Our target is a protein of the GIY-YIG nuclease family, from an unclassified member of the Lachnospiraceae; the sequence shown may be only one domain of it. The family takes its name from a conserved motif and includes enzymes that cut DNA.

Target sequence: MNLSPNCFVDETIKHPDKVIDKLNKGKLLKGYYLVSYNDALGRLEIISSRMFLQKYFREQTYKVTALLKTQDDAFEYVRCICELSYKKYNEFKAWETIENTVQAEIKAIFDGENE

The binder is an antibody Fv, one heavy and one light variable domain, and each chain is numbered straight through from its first residue.

Starting heavy and light chains: VH: EVQLVESGGGLIQPGGSLRLSCVVSGFKIRKYFMSWIRQAPGKGLEWVSVITARGYTFYADSVKGRFTISRDSSQNTLYLQMNSLRAEDTAVYYCARFNLGLDAWGQGTLVTVSS VL: DIQMTQSPSPLSASVGDRVTITCQASQDIGRMLNWYQQKPGKAPKLLIHDASILQAGVPSRFSGSGSGTDFTFTISSLQPEDIATYYCQQNKRIPLTFGGGTKVEIK

The site is mostly a helical surface with a loop beside it. The starting heavy chain sits over target residues Glu83, Tyr86 and Lys87, with Ile109 nearby. The light chain covers the loop at Asn90, Glu91 and Phe92, and its Asp50 pairs with target Arg43. So the surface mixes acidic side chains with an exposed aromatic ring. Everything that follows, structures and outcomes alike, is computed, and nothing has been tested at the bench.

The starting design is our first incumbent. Each mutant is compared with the incumbent of its moment.

## Heavy R30N

The first change is in CDR-H1, where heavy Arg30 makes only marginal contact with target Glu115, the last residue of the chain. Asparagine is shorter and uncharged. With R30N, the binder may well bind the target about as it did before, so the incumbent stays. In the model, Asn30 rests against target Asn114 and hydrogen-bonds to it through both its backbone and its side chain. Those contacts look like a gain, and they don't explain the flat result.

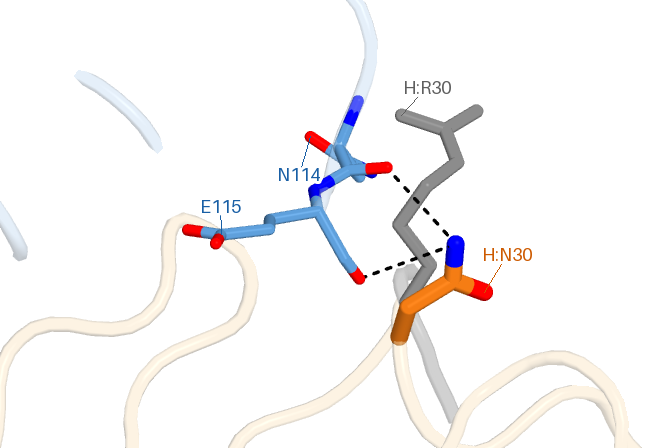
Close-up of heavy R30N, with the old side chain in gray, the new one in orange, and target residues Asn114 and Glu115 in blue. In every panel, a dashed line is a polar contact in that particular model; the text counts only contacts that most of the models share.

## Heavy R54K

Now CDR-H2. Heavy Arg54 lies against target Glu83 and Ile109, and its backbone hydrogen-bonds to Glu83. The change swaps one basic residue for another. Once the R54K variant is considered, binding is expected to increase relative to the incumbent, and Lys54 is carried forward. The backbone bond to Glu83 stays. The lysine side chain now forms a salt bridge with target Glu76 and hydrogen bonds with Asn114 and the backbone of Ile109 and Gly112. The likely reason is that the positive charge is kept and now meets an acidic partner.

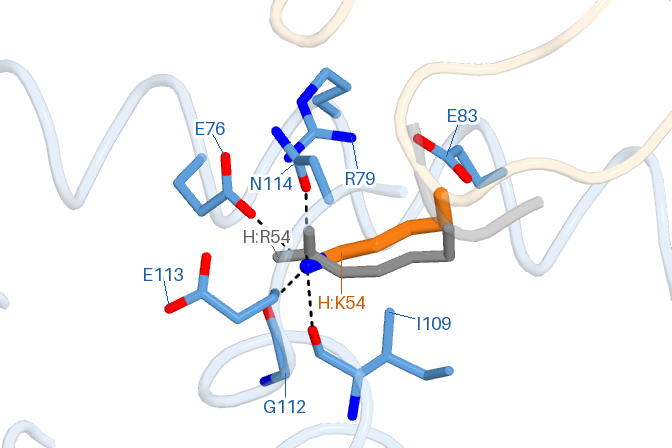
Close-up of heavy R54K beside target residues Glu76, Glu83, Ile109, Gly112 and Asn114.

## Heavy Y56N

Heavy Tyr56, also in CDR-H2, lies against target Glu83 and Lys87 and hydrogen-bonds to Lys87. Asparagine is still polar, but smaller and without the ring. According to the prediction, Y56N makes the binder much worse at holding the target, and the incumbent stands. The model gives no trustworthy placement for this mutant, so there are no new contacts to read. My inference is that asparagine is too small to replace the surface tyrosine covers.

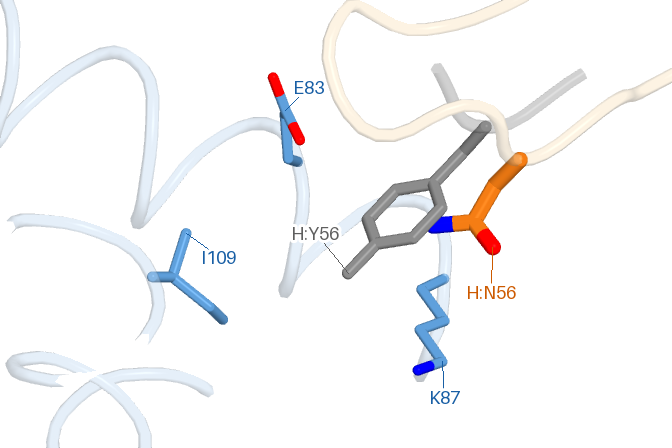
Close-up of heavy Y56N beside target residues Glu83, Lys87 and Ile109.

## Heavy F58M

Heavy Phe58, at the far end of CDR-H2, rests against target Tyr86. Methionine is also hydrophobic, but flexible and not aromatic. With F58M, the binder may well bind the target just as before, and the incumbent stays. Met58 still rests against Tyr86, while heavy Phe33 loses its contact with Arg79 and heavy Tyr56 its contact with Glu83. Probably what counts here is a sizeable greasy side chain, more than a ring.

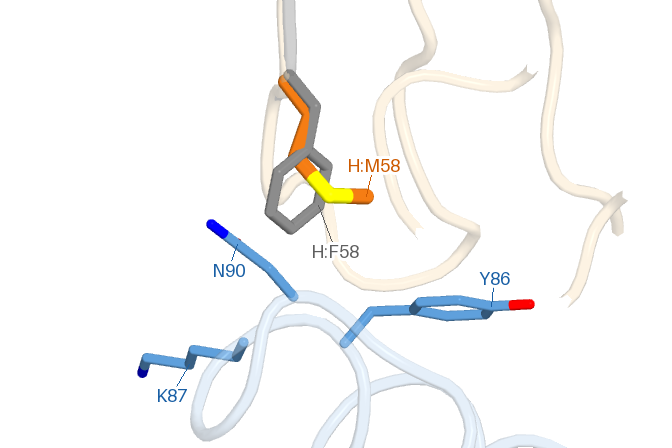
Close-up of heavy F58M beside target residues Tyr86, Lys87 and Asn90.

## Heavy T52K with light R93E

Two changes arrive together. Heavy Thr52, in CDR-H2, touches target Glu83 and hydrogen-bonds to it. Light Arg93, in CDR-L3, forms a salt bridge with target Glu91. Once the T52K and R93E variant is considered, binding is expected to fall far below the incumbent, which is kept. Neither new side chain has a pose we can rely on. Glu93 would put a negative charge where a positive one faced Glu91, which plausibly hurts, but this mutant can't tell us how much each change contributes.

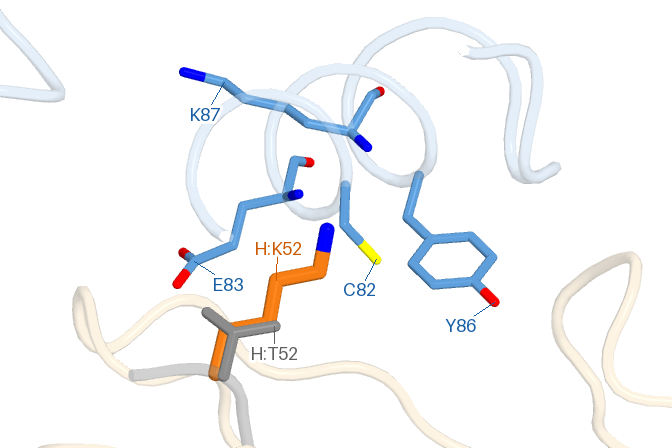
Close-up of heavy T52K laid onto the earlier design's pose, beside target residues Cys82, Glu83, Tyr86 and Lys87.

## Light I94L

Light Ile94, in CDR-L3, lies against target Tyr86 and Asn90, and its backbone hydrogen-bonds with Asn90. Leucine is the same size with a different branching. According to the prediction, I94L makes the binder no better or worse at holding the target, so the incumbent stays. Leu94 keeps Tyr86 and the backbone bonding, but its side chain no longer rests against Asn90. The likely reason is simple: one aliphatic residue stands in for another.

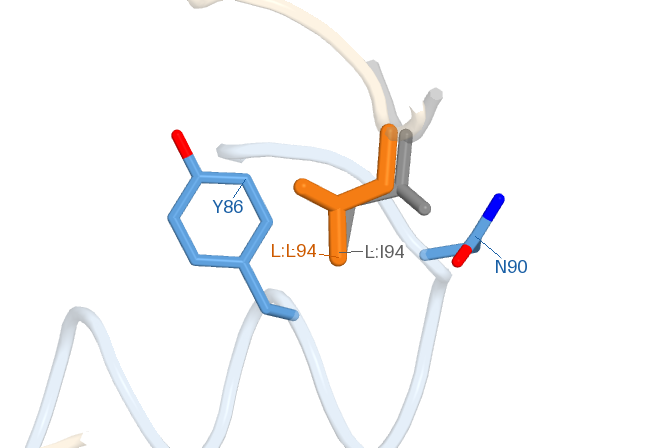
Close-up of light I94L beside target residues Tyr86 and Asn90.

## Light K92V

Light Lys92 is busy. It forms a salt bridge with target Glu91, pairs backbone to backbone with Phe92, and its side chain hydrogen-bonds to the backbone of Phe92. Valine has neither the charge nor the reach. With K92V, the binder may well bind the target far less avidly, and the incumbent stands. The mutant's interface isn't resolved with any confidence. The plausible cause is the loss of the side chain's charge and hydrogen bonding beside an acidic loop residue.

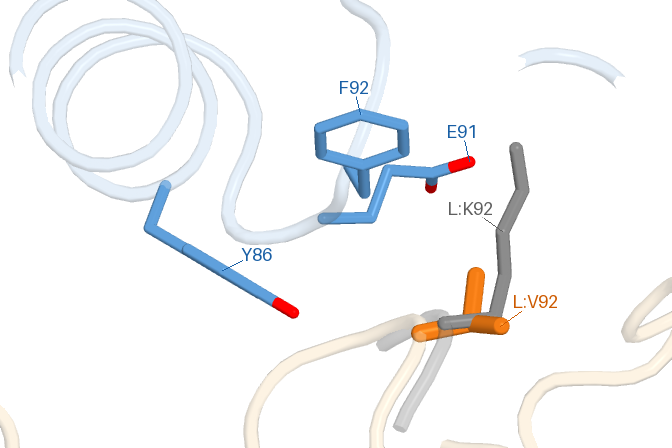
Close-up of light K92V beside target residues Tyr86, Glu91 and Phe92.

## Light I94P

Back to light Ile94, with the same contacts to target Tyr86 and Asn90, and this time proline. Once the I94P variant is considered, binding is expected to decrease sharply relative to the incumbent, which remains. The model can't place Pro94 reliably. Proline stiffens the backbone and lacks the backbone N-H that other residues have, so the bonding with Asn90 is probably hard to maintain. Leucine, which leaves the backbone free, keeps it.

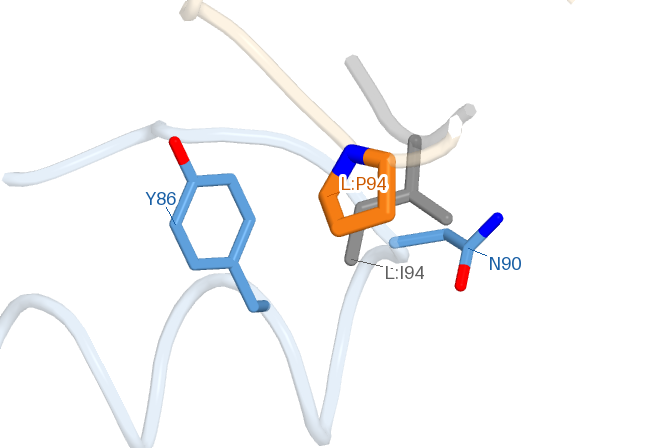
Close-up of light I94P laid onto the earlier design's pose, beside target residues Tyr86 and Asn90.

## Heavy T52H with heavy A53K

Another pair, on neighbouring residues in CDR-H2. Heavy Thr52 still touches target Glu83 and hydrogen-bonds to it. Heavy Ala53 works through its backbone, bonding to Glu83 and Glu115. According to the prediction, T52H with A53K makes the binder much worse at holding the target, and the incumbent stays. No dependable pose emerges for either residue. Both side chains are bulkier than the ones they replace, so crowding is a fair guess, but the two effects can't be separated.

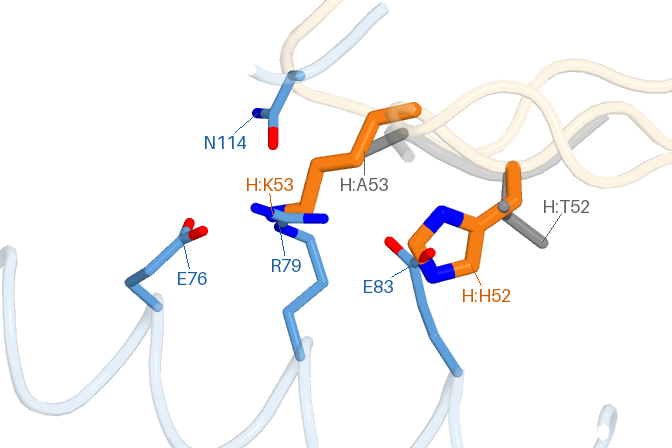
Close-up of heavy T52H and A53K laid onto the earlier design's pose, beside target residues Glu76, Arg79, Glu83 and Asn114.

## Light L96F

Light Leu96, at the end of CDR-L3, has no steady contact with the target. Phenylalanine is larger and aromatic. With L96F, the binder may well bind the target more avidly, and Phe96 joins Lys54 in the incumbent. The new ring rests against target Tyr86. Heavy Arg30 and Phe33 lose some contacts in the same model, so the gain isn't uniform. The likely reason is that a bigger, aromatic side chain now reaches a tyrosine that leucine didn't.

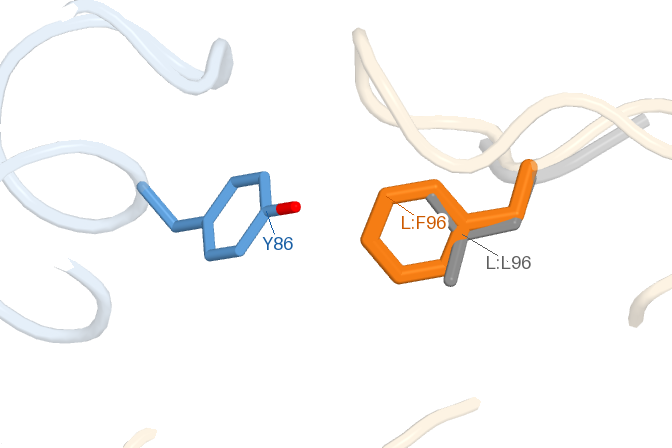
Close-up of light L96F beside target residue Tyr86.

## Heavy T52D

Heavy Thr52 again, with its contact and hydrogen bond to target Glu83. Aspartate is close to threonine in size but negatively charged. Once the T52D variant is considered, binding is expected to drop far below the incumbent, which is retained. Asp52 still sits against Glu83, only now as one negative charge beside another, and the hydrogen bond is gone. Heavy Lys54 also loses its contacts with Asn114. Repulsion between the two acids is the natural inference.

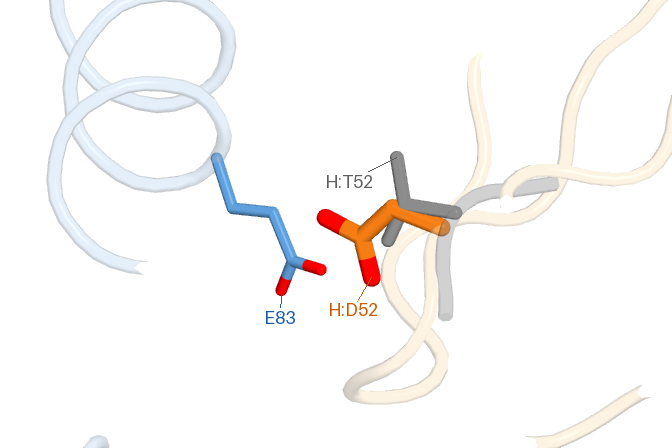
Close-up of heavy T52D beside target residue Glu83.

## Heavy A53F with heavy K54Y

Two neighbours change at once. Heavy Ala53 offers a backbone hydrogen bond to target Glu83. Heavy Lys54 has its salt bridge with Glu76 and its contacts around Ile109, Gly112 and Asn114. According to the prediction, A53F with K54Y makes the binder better at holding the target, and both changes are carried forward. Phe53 lies against Arg79 and Cys82. Tyr54 hydrogen-bonds to Glu76 and touches Cys80, Glu83 and Ile109, while heavy Arg30 now forms a salt bridge with Glu76. Perhaps the added aromatic surface helps, but the pair shares the credit.

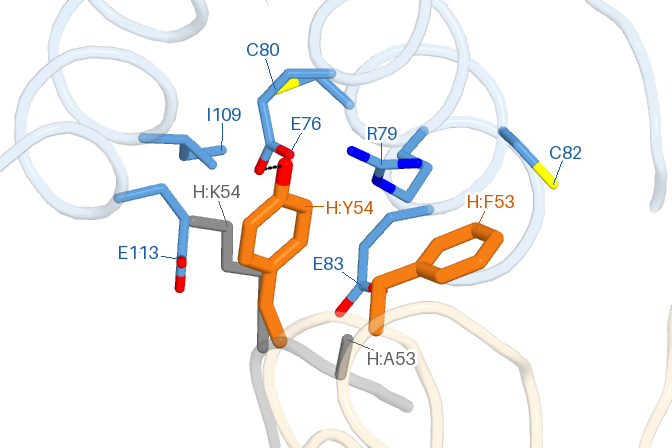
Close-up of heavy A53F and K54Y beside target residues Glu76, Arg79, Cys80, Cys82, Glu83 and Ile109.

## Heavy Y54D

Heavy Tyr54 now has the contacts just described, including the hydrogen bond to target Glu76. Aspartate is small and acidic. With Y54D, the binder may well bind the target far less avidly, and the incumbent stays. The predicted interface is too uncertain to give contacts for Asp54. A likely reason is a negative charge brought close to Glu76 and Glu83, on a side chain that also gives up the ring.

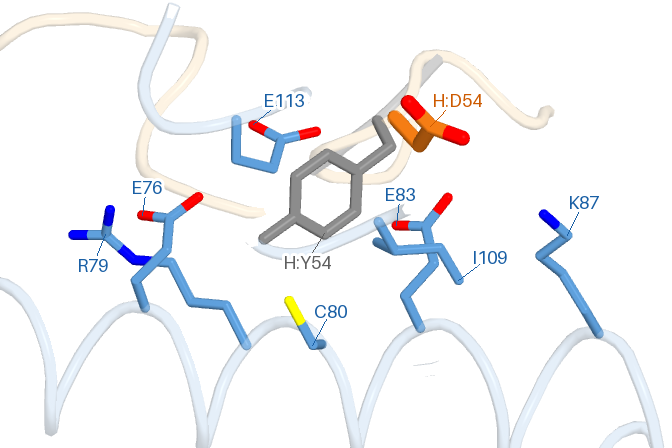
Close-up of heavy Y54D beside target residues Glu76, Cys80, Glu83 and Ile109.

## Heavy T52R

Heavy Thr52 once more, still holding target Glu83. Arginine is long and positive, so on charge alone it ought to suit a glutamate. Once the T52R variant is considered, binding is expected to decrease greatly relative to the incumbent, which stands. The model finds no convincing position for Arg52. Size is the probable problem: a long side chain may not fit where a small threonine sits.

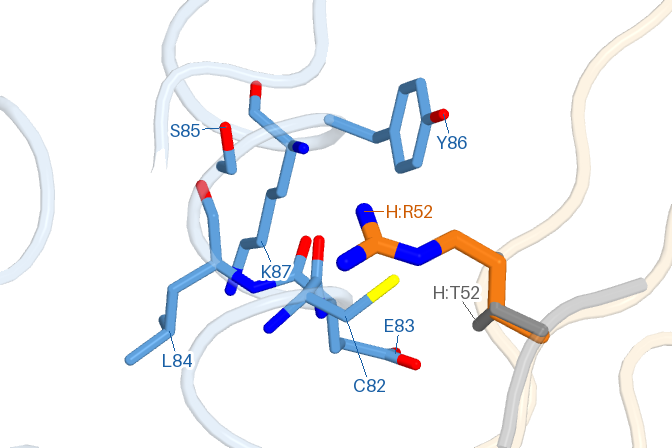
Close-up of heavy T52R laid onto the earlier design's pose, beside target residues Cys82, Glu83, Tyr86 and Lys87.

## Heavy Y54R

The last change returns to heavy Tyr54, which contacts target Glu76, Cys80, Glu83 and Ile109, and puts back the arginine of the starting design, now beside Phe53. According to the prediction, Y54R makes the binder worse at holding the target, though not drastically, and the incumbent stays. Arg54 keeps Glu83 and Ile109 and gains Gly112, but loses Glu76 and Cys80. Heavy Arg30 also loses its salt bridge with Glu76. A second basic residue close to Arg30 may disturb that pairing.

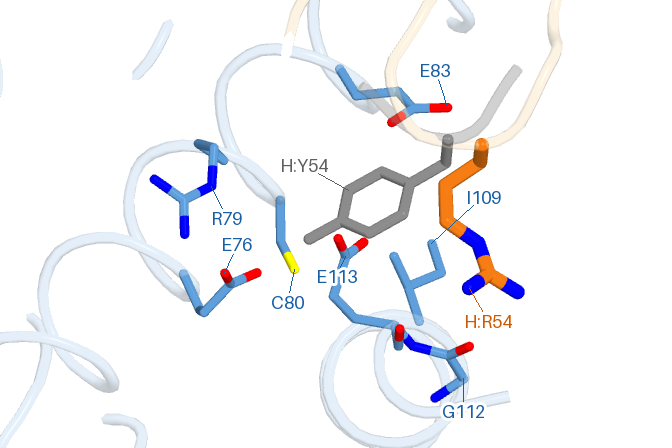
Close-up of heavy Y54R beside target residues Glu76, Cys80, Glu83, Ile109 and Gly112.

## Where the incumbent ends up

The overall best carries heavy A53F, heavy R54Y (reached by way of lysine) and light L96F. It is predicted to bind far better than the starting design, with moderate confidence in the modelled interface.

Final heavy and light chains: VH: EVQLVESGGGLIQPGGSLRLSCVVSGFKIRKYFMSWIRQAPGKGLEWVSVITFYGYTFYADSVKGRFTISRDSSQNTLYLQMNSLRAEDTAVYYCARFNLGLDAWGQGTLVTVSS VL: DIQMTQSPSPLSASVGDRVTITCQASQDIGRMLNWYQQKPGKAPKLLIHDASILQAGVPSRFSGSGSGTDFTFTISSLQPEDIATYYCQQNKRIPFTFGGGTKVEIK

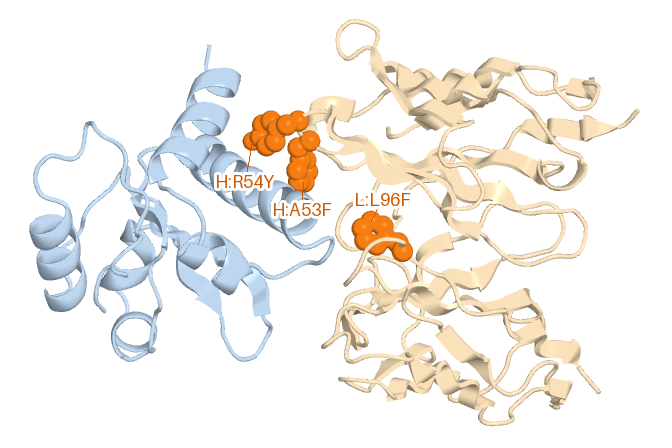
The whole final complex, target in pale blue and binder in pale orange, with the side chains that differ from the start as orange spheres.

## What this target wants from a binder

The predictions favor a heavy chain that works the helix from Glu76 to Lys87 and a light chain that holds the loop from Asn90 to Phe92.

At heavy 52, keep a small, neutral, polar threonine against Glu83. Aspartate and arginine each fare badly alone, and lysine and histidine fare badly in pairs. At heavy 54, tyrosine beside Phe53 looks best. Lysine beats arginine in the original setting, and aspartate is to be avoided. Phe53 is promising but never isolated. Heavy 56 favors tyrosine over asparagine, and heavy 58 accepts phenylalanine or methionine against Tyr86. Heavy 30 tolerates asparagine in the starting design, but in the final model Arg30 pairs with Glu76 and Glu113, so that tolerance may not carry over.

On the light chain, position 92 favors lysine over valine. Position 94 takes isoleucine or leucine, not proline, because its backbone matters. Position 96 favors an aromatic ring that reaches Tyr86. Arg93 pairs with Glu91 and seems worth keeping, though its only replacement came alongside another change.

The broad lesson is to avoid adding acids opposite this target's glutamates, and not to assume that any basic residue will do: it also has to fit.